Mutations in a nanobody modelled against a bacterial DUF695 protein

The target is a bacterial DUF695 domain-containing protein.

Target sequence: MFLEQAVIVYLRLNDGQFGTLREHEPVRALEERLEQAVGSASVGEFDGDLFGEGECVLYMYGPDAERLFAVIEPILKSSHVAAGGYAIKRFGEAADPSAKEIRVTW

Starting nanobody (numbered sequentially, not by an antibody scheme): QVQLAESGGGLVQPGGSLRLSCSASGGTYRIFAMGWYRQAPGKQRELVASISMRRIERTNYADSVKGRFTISRDNVEKRVYLEMNNLKPEDTAVYYCNARAIYGDYWGQGTQVTVSS

Co-folded model of the target and the binder:
């Protein structure tokens, strides 16, 4: 059994409003960049999004959350739709209640 | 290109129930999320419920439907369902299935739900 780590990105779509459709394409554009970067650097896998209550959550997994975040951080910094968001670096499996989690911003 | 087909809409009395179904076909490779949006006359299309189509099942609901609506999936068949209970007149809308993939954001034709006495 290998240990899987994660970087979970929380995007703030609209302050105080339930999300609208106009953010779908900018988020998809960001996702394309993230998938390409993560794959090209061989640091993990982009595993999709989920839209909800004023947020969009992006899921990325890999063997090393520090290396994974280092690859995606410049992309998040350069993206307007990622402004004001945050990420959780998880240093262990989702089912492991003792896995350390560190919140980061950019 | 992904194609989405909805079914299950109709006319129902307040307090009634309906079950919507949406199936994805065509290039369904790498769909990572599906969901339901609705649009009432004169309003913008709004998210009703969403569900991940990847490893871990995760769901989200609009506040207005929490506790009344349940989204579920069949990830093998790339199909999602919306169980709508205790329906109210304000749930009247065209309901659209949505699928999100890295290369596209796809929509169904819509199915009408009307809640009226």
């Amino acid at each position: 059994m290998f240990l899987e780590q994660a970087v979970i990105v929380y995007l703030r779509l609209n302050d105080g409003q339930f999300g609208t459709l106009r953010e779908h394409e900018p988020v998809r554009a960001l996702e394309e960049r993230l998938e390409q970067a993560v794959g090209s650097a061989s640091v993990g896998e982009f595993d999709g999004d989920l839209f909800g209550e004023g947020e969009c959550v992006l899921y990325m997994y890999g063997p090393d959350a520090e290396r994974l975040f280092a690859v995606i951080e410049p992309i998040l910094k350069s993206s307007h739709v990622a402004a004001g968001g945050y990420a959780i670096k998880r240093f262990g499996e989702a089912a492991d209640p003792s896995a350390k989690e560190i919140r980061v911003t950019w | 290109q992904v194609q989405l087909a909805e079914s299950g809409g109709g006319l129902v009395q307040p307090g009634g129930s309906l079950r919507l179904s949406c199936s994805a076909s065509g290039g369904t490779y790498r769909i990572f999320a599906m969901g339901w949006y609705r649009q009432a006359p004169g309003k913008q299309r709004e998210l009703v419920a969403s569900i991940s189509m990847r490893r871990i099942e995760r769901t989200n609901y609009a506040d207005s439907v929490k506790g009344r609506f349940t989204i579920s999936r069949d990830n093998v068949e790339k199909r999602v369902y919306l169980e709508m209970n205790n329906l109210k007149p304000e749930d009247t809308a065209v309901y659209y299935c949505n699928a999100r993939a890295i290369y596209g954001d796809y929509w169904g034709q819509g199915t009408q739900v009307t809640v009226s006495s």

All structures and outcomes below are computed predictions, and none has been checked by experiment.

1. The first variant carries Gly104→Asp in the nanobody's CDR3, where the glycine only grazes target Arg28. Predicted affinity is lower than that of the starting design, which remains the working design. The aspartate forms no salt bridge with Arg28, and binder Arg30 loses its own with target Glu35. Binder Ile102 and Asp105 also lose contacts, suggesting that the new side chain disturbs the loop in this pose.

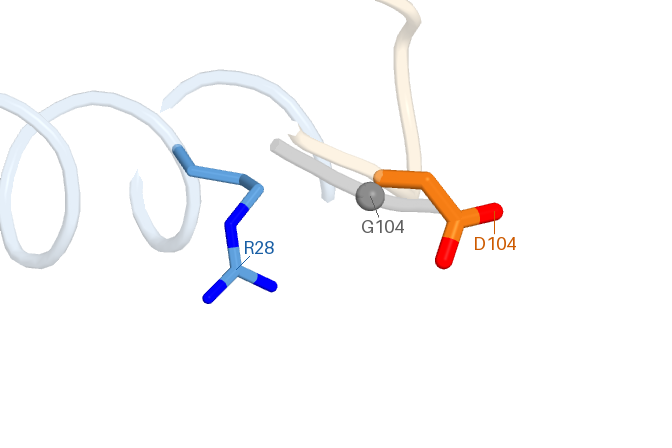
Gly104→Asp beside target Arg28, with the old side chain in gray, the new one in orange and target residues in blue. Here and below, any dashes link polar atoms that lie close in one sampled model; the text counts only contacts that most of the models share.

2. Arg100→Lys alters a CDR3 residue that hydrogen-bonds to target His24, lies against His24, Asp49 and Phe51, and forms salt bridges with Glu31 and Asp49. The predicted effect is strongly negative, and the complex can no longer be modelled reliably. Lysine keeps the charge, so the site probably needs arginine's flat guanidinium group, which can engage several partners at once.

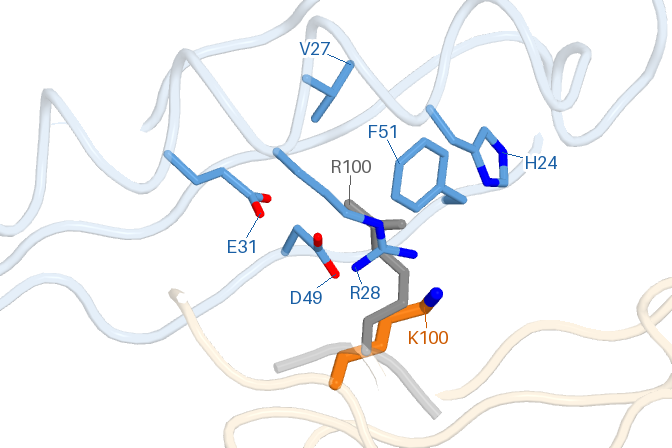
Arg100→Lys among target His24, Glu31, Asp49 and Phe51.

3. In CDR1, Phe32→Asn replaces a ring that rests on target Gly48 and Asp49. Predicted affinity is much lower. The asparagine hydrogen-bonds to target Glu31 and binder Arg54 and Arg55 find new partners, but framework Tyr37 leaves target His24 and binder Ser50 loses its hydrogen bond to the target Phe51 backbone. The new polar contacts seem a poor exchange for those that steady the starting pose.

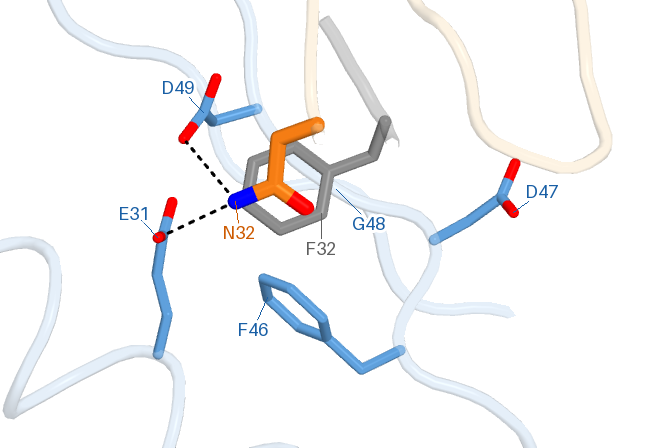
Phe32→Asn with target Glu31, Gly48 and Asp49.

4. Phe32→Arg puts a long, charged side chain in place of the same ring over target Gly48 and Asp49. The predicted effect is large and negative, with no dependable binding geometry emerging. Although the nearby target surface is acidic, a complementary charge alone appears insufficient here.

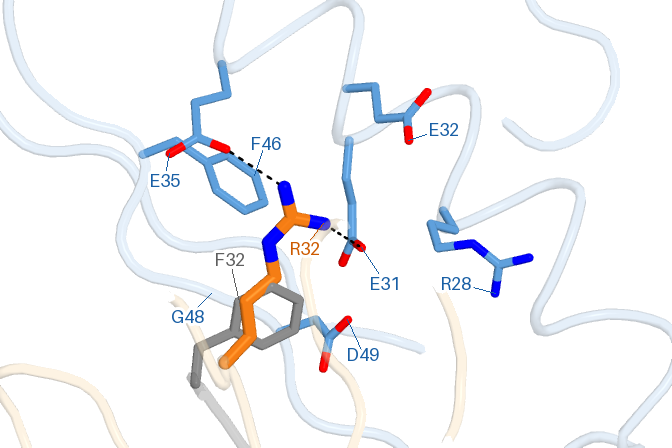
Phe32→Arg near target Glu31, Glu35, Gly48 and Asp49.

5. This variant combines Phe32→Gly, Ile56→Asp in CDR2 and Tyr103→Gly in CDR3. Phe32 covers target Gly48 and Asp49, while Ile56 only brushes target Tyr61 and Ala94, and Tyr103 is marginally in touch with target Arg28 and Glu32. Predicted affinity is higher, and the variant becomes the working design. The pose shifts, and neither glycine holds a lasting contact. Asp56 sits against target Tyr59 and Tyr61, hydrogen-bonds to the latter and forms a salt bridge with target Arg90. Binder Arg54 and Arg58 gain contacts as Arg30 and Tyr37 lose some. A firmer CDR2 grip may make Phe32 dispensable, though this comparison cannot apportion credit among the mutations.

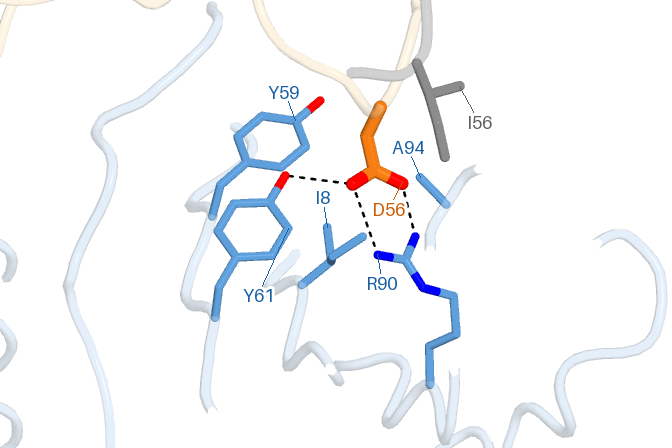
Ile56→Asp with target Tyr59, Tyr61 and Arg90, the old binder superimposed on the new pose.

6. Arg58→Asp reverses the charge of a CDR2 residue that now lies along target Leu50 and Val57 and pairs with Glu55. The predicted effect is negative, so arginine stays. Aspartate hydrogen-bonds to target Tyr59, while framework contacts around target Glu53 rearrange. The short acid presumably can neither cover the hydrophobic strand residues nor replace the salt bridge.

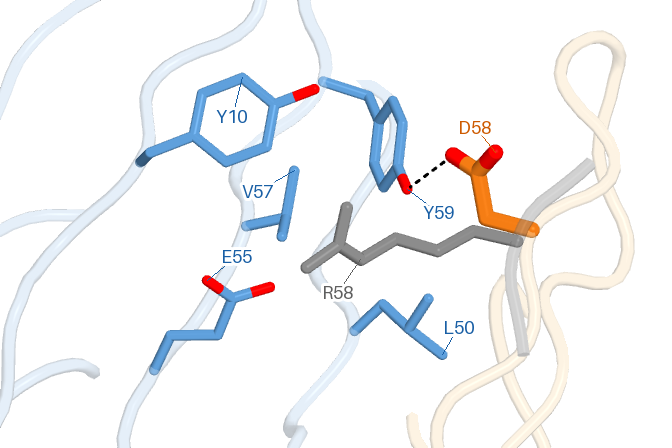
Arg58→Asp with target Leu50, Glu55, Val57 and Tyr59.

7. Ile51→Val and Thr59→Asn in CDR2 are tested together with Arg100→Tyr. Ile51 and Thr59 make only glancing contact with target Leu50 and Glu53, respectively, whereas Arg100 engages target His24, Asp49 and Phe51. Predicted affinity falls steeply, and the nanobody's placement becomes uncertain. Given the lysine result, losing Arg100 is the likeliest cause, but the other mutations may contribute.

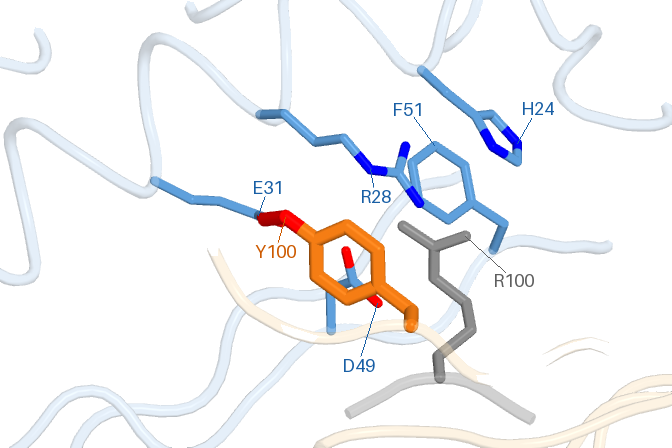
Arg100→Tyr among target His24, Asp49 and Phe51.

8. Ile102→Asp changes a hydrophobic CDR3 side chain that leans on target Phe46 and Asp47. Predicted affinity is lower, and isoleucine is retained. The aspartate gives up those contacts for a salt bridge with target Arg28, and binder Arg100 no longer lies closely against target Asp49. Nonpolar contact seems to be worth more here than the new ion pair.

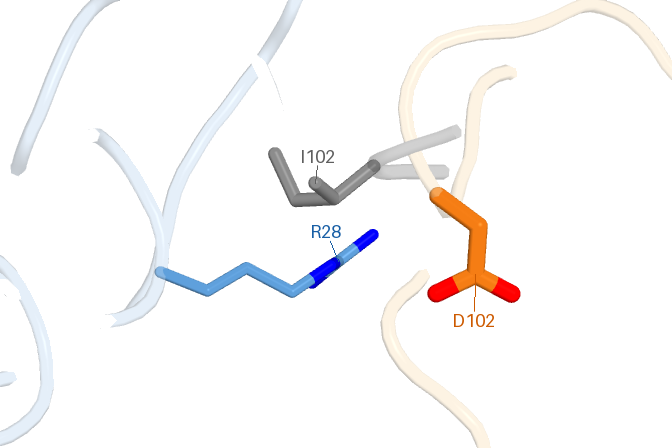
Ile102→Asp with target Arg28, the old binder superimposed on the new pose.

9. Gly104→Asp is tried again, now in a design that has Gly103 and in which Gly104 makes no persistent target contact. The predicted effect is positive, and Asp104 joins the working design. It only skims target Arg28. Framework Arg45 gains contact with target Leu21, while binder Arg55 loses a salt bridge to target Asp47. These contacts do not clearly explain the gain, but the contrast with variant 1 shows that a mutation's effect can depend on its background.

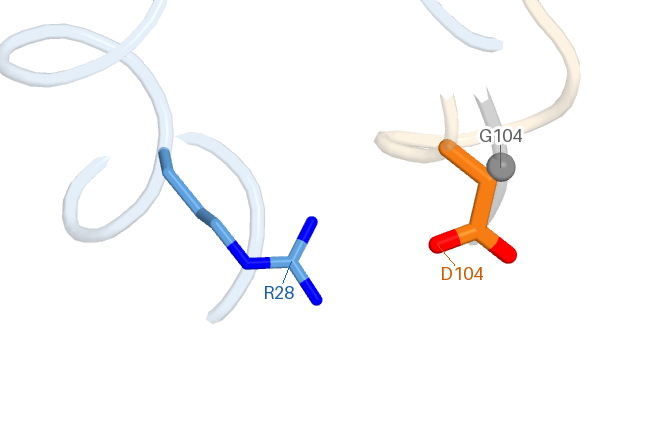
Gly104→Asp beside target Arg28.

10. Asp56→Tyr, Arg58→Lys and Asp104→Ser are introduced together. Asp56 engages target Tyr59, Tyr61 and Arg90; Arg58 spans target Tyr10, Leu50 and Val57 and pairs with Glu55; Asp104 is at the fringe of target Arg28. The variant has much lower predicted affinity and is set aside. Tyr56 hydrogen-bonds to target Glu4 and touches target Tyr61 and Ala94, Lys58 meets only target Tyr59, and Ser104 remains peripheral. Binder Ala33 and Arg54 also lose contacts. Losing the salt bridges to Arg90 and Glu55 is a plausible cause, although no single mutation can be blamed.

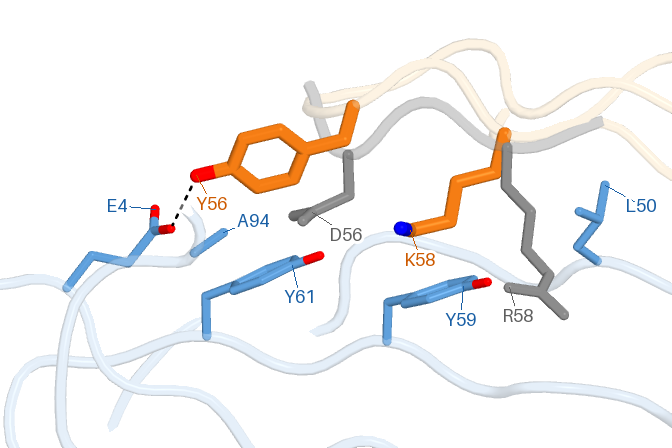
Asp56→Tyr and Arg58→Lys with target Glu4, Tyr59, Tyr61 and Ala94, the old binder superimposed on the new pose.

11. Arg58→Asp is revisited in the presence of Asp104, with the arginine contacting target Tyr10, Leu50, Val57 and Glu55. The predicted effect is negative. As before, aspartate offers just a hydrogen bond to target Tyr59, and binder Arg45 now loses target Leu21. Agreement across both backgrounds supports a need for length and positive charge at this position.

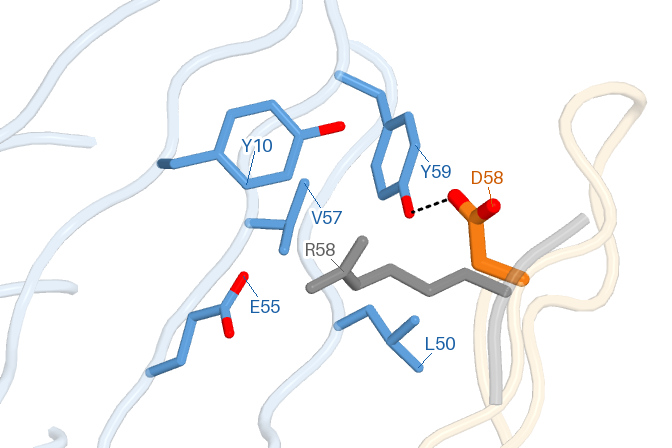
Arg58→Asp with target Tyr10, Leu50, Glu55, Val57 and Tyr59.

12. Ala33→Thr enlarges a CDR1 residue whose methyl group meets target Leu50. Predicted affinity is far lower, and modelling yields no trustworthy arrangement of the complex. The fit is probably too close for a branched side chain bearing a hydroxyl group.

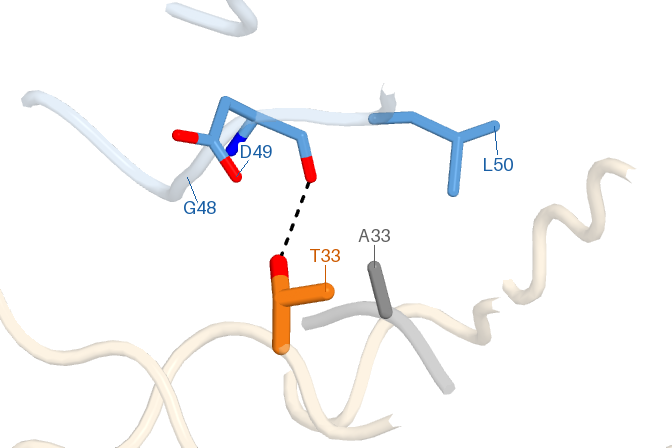
Ala33→Thr near target Gly48, Asp49 and Leu50.

13. Arg100→Asp reverses the charge of the residue that hydrogen-bonds to target His24, rests on His24 and Phe51, and pairs with Asp49. The predicted effect is strongly negative, and the binding mode is left unresolved. An acid would be expected to repel Asp49 and to cover the rings poorly. With the lysine and tyrosine variants, this points to a specific requirement for arginine.

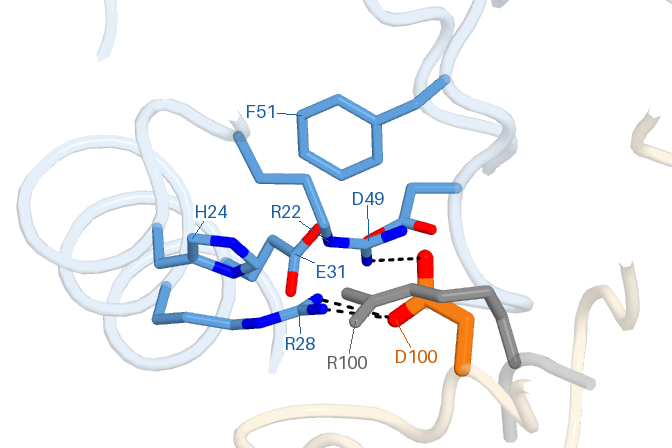
Arg100→Asp among target His24, Glu31, Asp49 and Phe51.

14. Arg55→Met removes a CDR2 charge that forms salt bridges with target Glu4 and Glu45, from a side chain that also lies on target Tyr61 and Ala94. Predicted affinity is higher, and Met55 is carried forward. The methionine makes only light contact with target Ala94 and Ala95, so the contacts do not account for the gain. The lost salt bridges may have contributed little, as is common for solvent-exposed ion pairs.

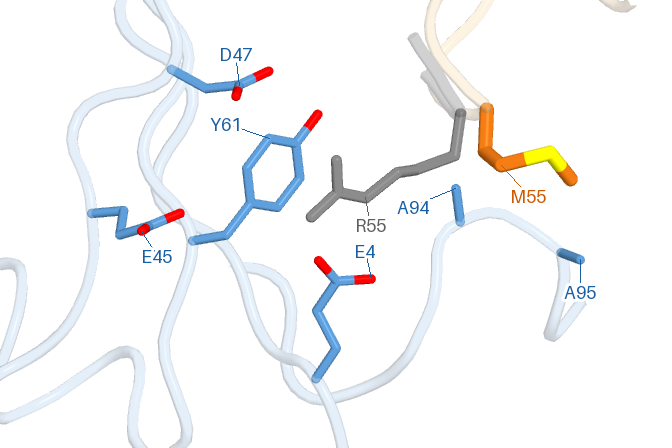
Arg55→Met with target Glu4, Glu45, Tyr61, Ala94 and Ala95.

15. Arg30→Tyr changes a CDR1 residue that has no stable target contact in the working design. The predicted effect is large and negative, so Arg30 is kept. Tyrosine finds no steady partner either. Binder Lys66 gains a salt bridge with target Glu53, but Tyr37 loses target Leu21 and His24, and binder Leu47 loses its backbone hydrogen bond to target Gly19. The cause appears indirect, perhaps involving loop shape or long-range attraction to the acidic target.

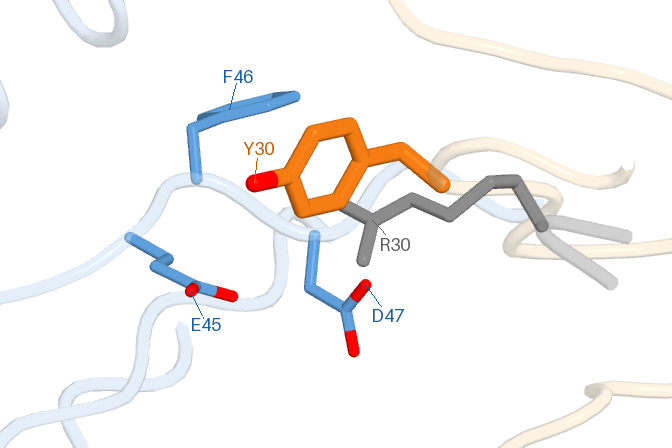
Arg30→Tyr near target Glu45, Phe46 and Asp47.

16. Asp105→Thr neutralizes a CDR3 residue in only faint contact with target His24. Predicted affinity drops sharply, and the mutation is discarded. Threonine has no consistent target contact. Despite some new contacts elsewhere, binder Tyr37 and Asp56 lose their hydrogen bonds to target His24 and Tyr61, respectively. Asp105 may help to organize CDR3, since its direct contact seems too weak to explain the result.

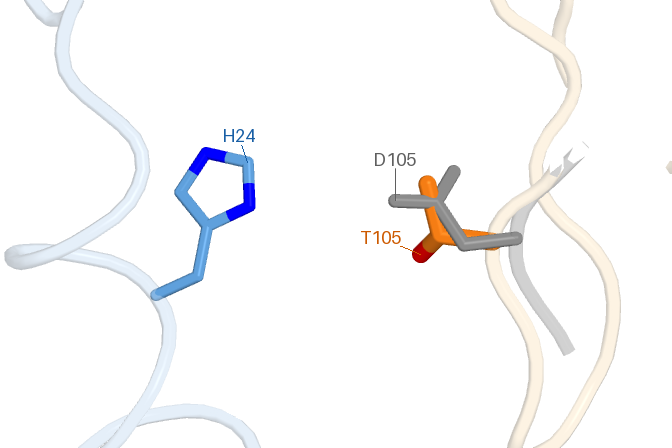
Asp105→Thr beside target His24.

17. Arg54→Gly removes a CDR2 side chain that hydrogen-bonds to the backbone of target Asp47 and Asp49, pairs with the Asp47 carboxylate and rests on target Tyr59. The predicted effect is negative, leaving the working design unchanged. Glycine scarcely reaches Asp47. Binder Ser52 and Met55 pick up contacts, but Tyr37 and Leu47 lose hydrogen bonds. The neighbours apparently cannot replace the arginine's hold on the target strand.

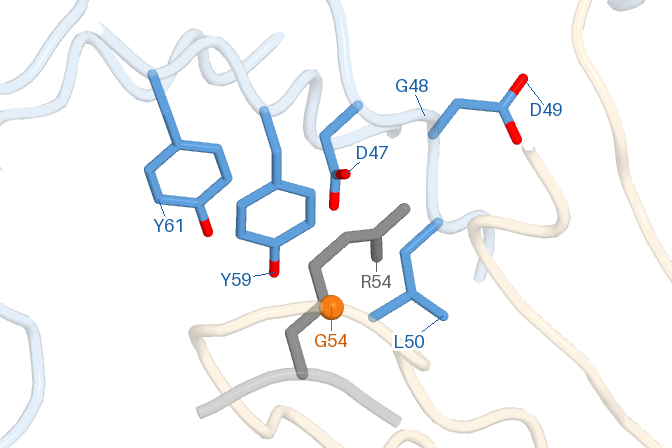
Arg54→Gly with target Asp47, Asp49 and Tyr59.

18. Asp56→Ile restores the starting residue where the aspartate contacts target Ile8, Tyr59 and Tyr61, hydrogen-bonds to Tyr61 and pairs with Arg90. Predicted affinity is much lower, with no reliable model of the complex. Isoleucine can form neither polar interaction. This isolated reversal indicates that the working design depends on Asp56, and suggests that it contributed to the gain in variant 5.

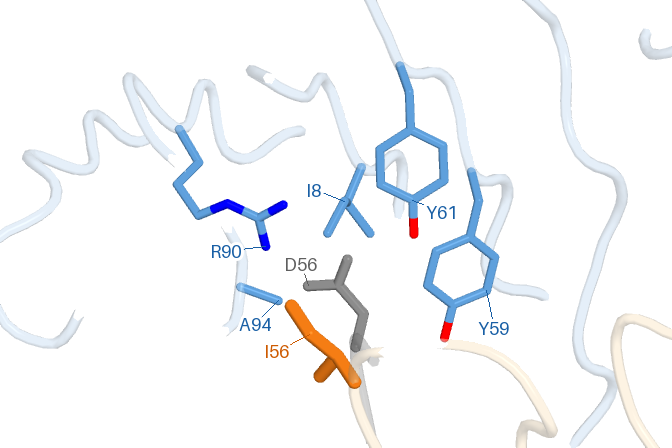
Asp56→Ile with target Ile8, Tyr59, Tyr61 and Arg90, the variant superimposed on the earlier design's pose.

The best design overall is variant 14, which carries Phe32→Gly, Arg55→Met, Ile56→Asp, Tyr103→Gly and Gly104→Asp. Its predicted affinity is much higher than that of the starting nanobody, and its interface is modelled with confidence.

Final sequence: QVQLAESGGGLVQPGGSLRLSCSASGGTYRIGAMGWYRQAPGKQRELVASISMRMDERTNYADSVKGRFTISRDNVEKRVYLEMNNLKPEDTAVYYCNARAIGDDYWGQGTQVTVSS

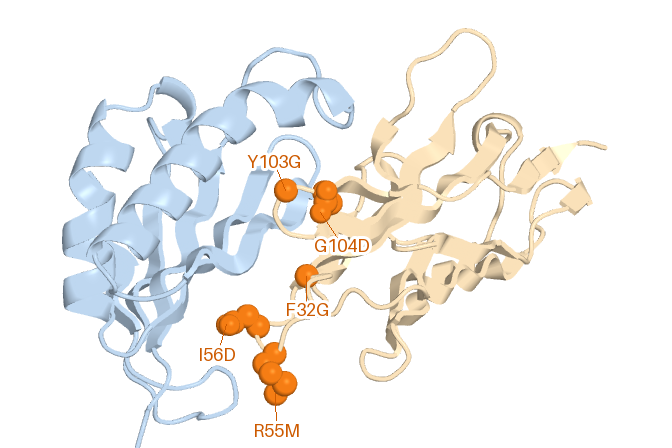
The whole final complex, with the target in pale blue, the binder in pale orange and side chains that differ from the start as orange spheres.

The predictions favor a binder that grips the target's strands with precisely placed charged side chains. It needs arginine at 100 to reach target His24, Asp49 and Phe51, and an acid at 56 for target Tyr61 and Arg90. Arginine is also preferred at 54, for target Asp47 and the nearby backbone, and at 58, for target Glu55 and the patch of Tyr10, Leu50 and Val57. Position 33 favors a small residue against target Leu50, and position 102 a hydrophobic one against target Phe46. Framework Tyr37, Arg45, Leu47 and Trp107 extend the modelled interface over target Gly19, Leu21 and His24, although none was mutated.

The predictions argue against replacing Arg100, even with lysine, and against acids at 58 or 102, isoleucine at 56 in the final pose, or threonine at 33. Arg30 and Asp105 are best kept despite their minimal direct contact. Salt bridges alone are a poor guide, since methionine is preferred to arginine at 55, and the choices at 32 and 104 should be judged in the context of the surrounding mutations.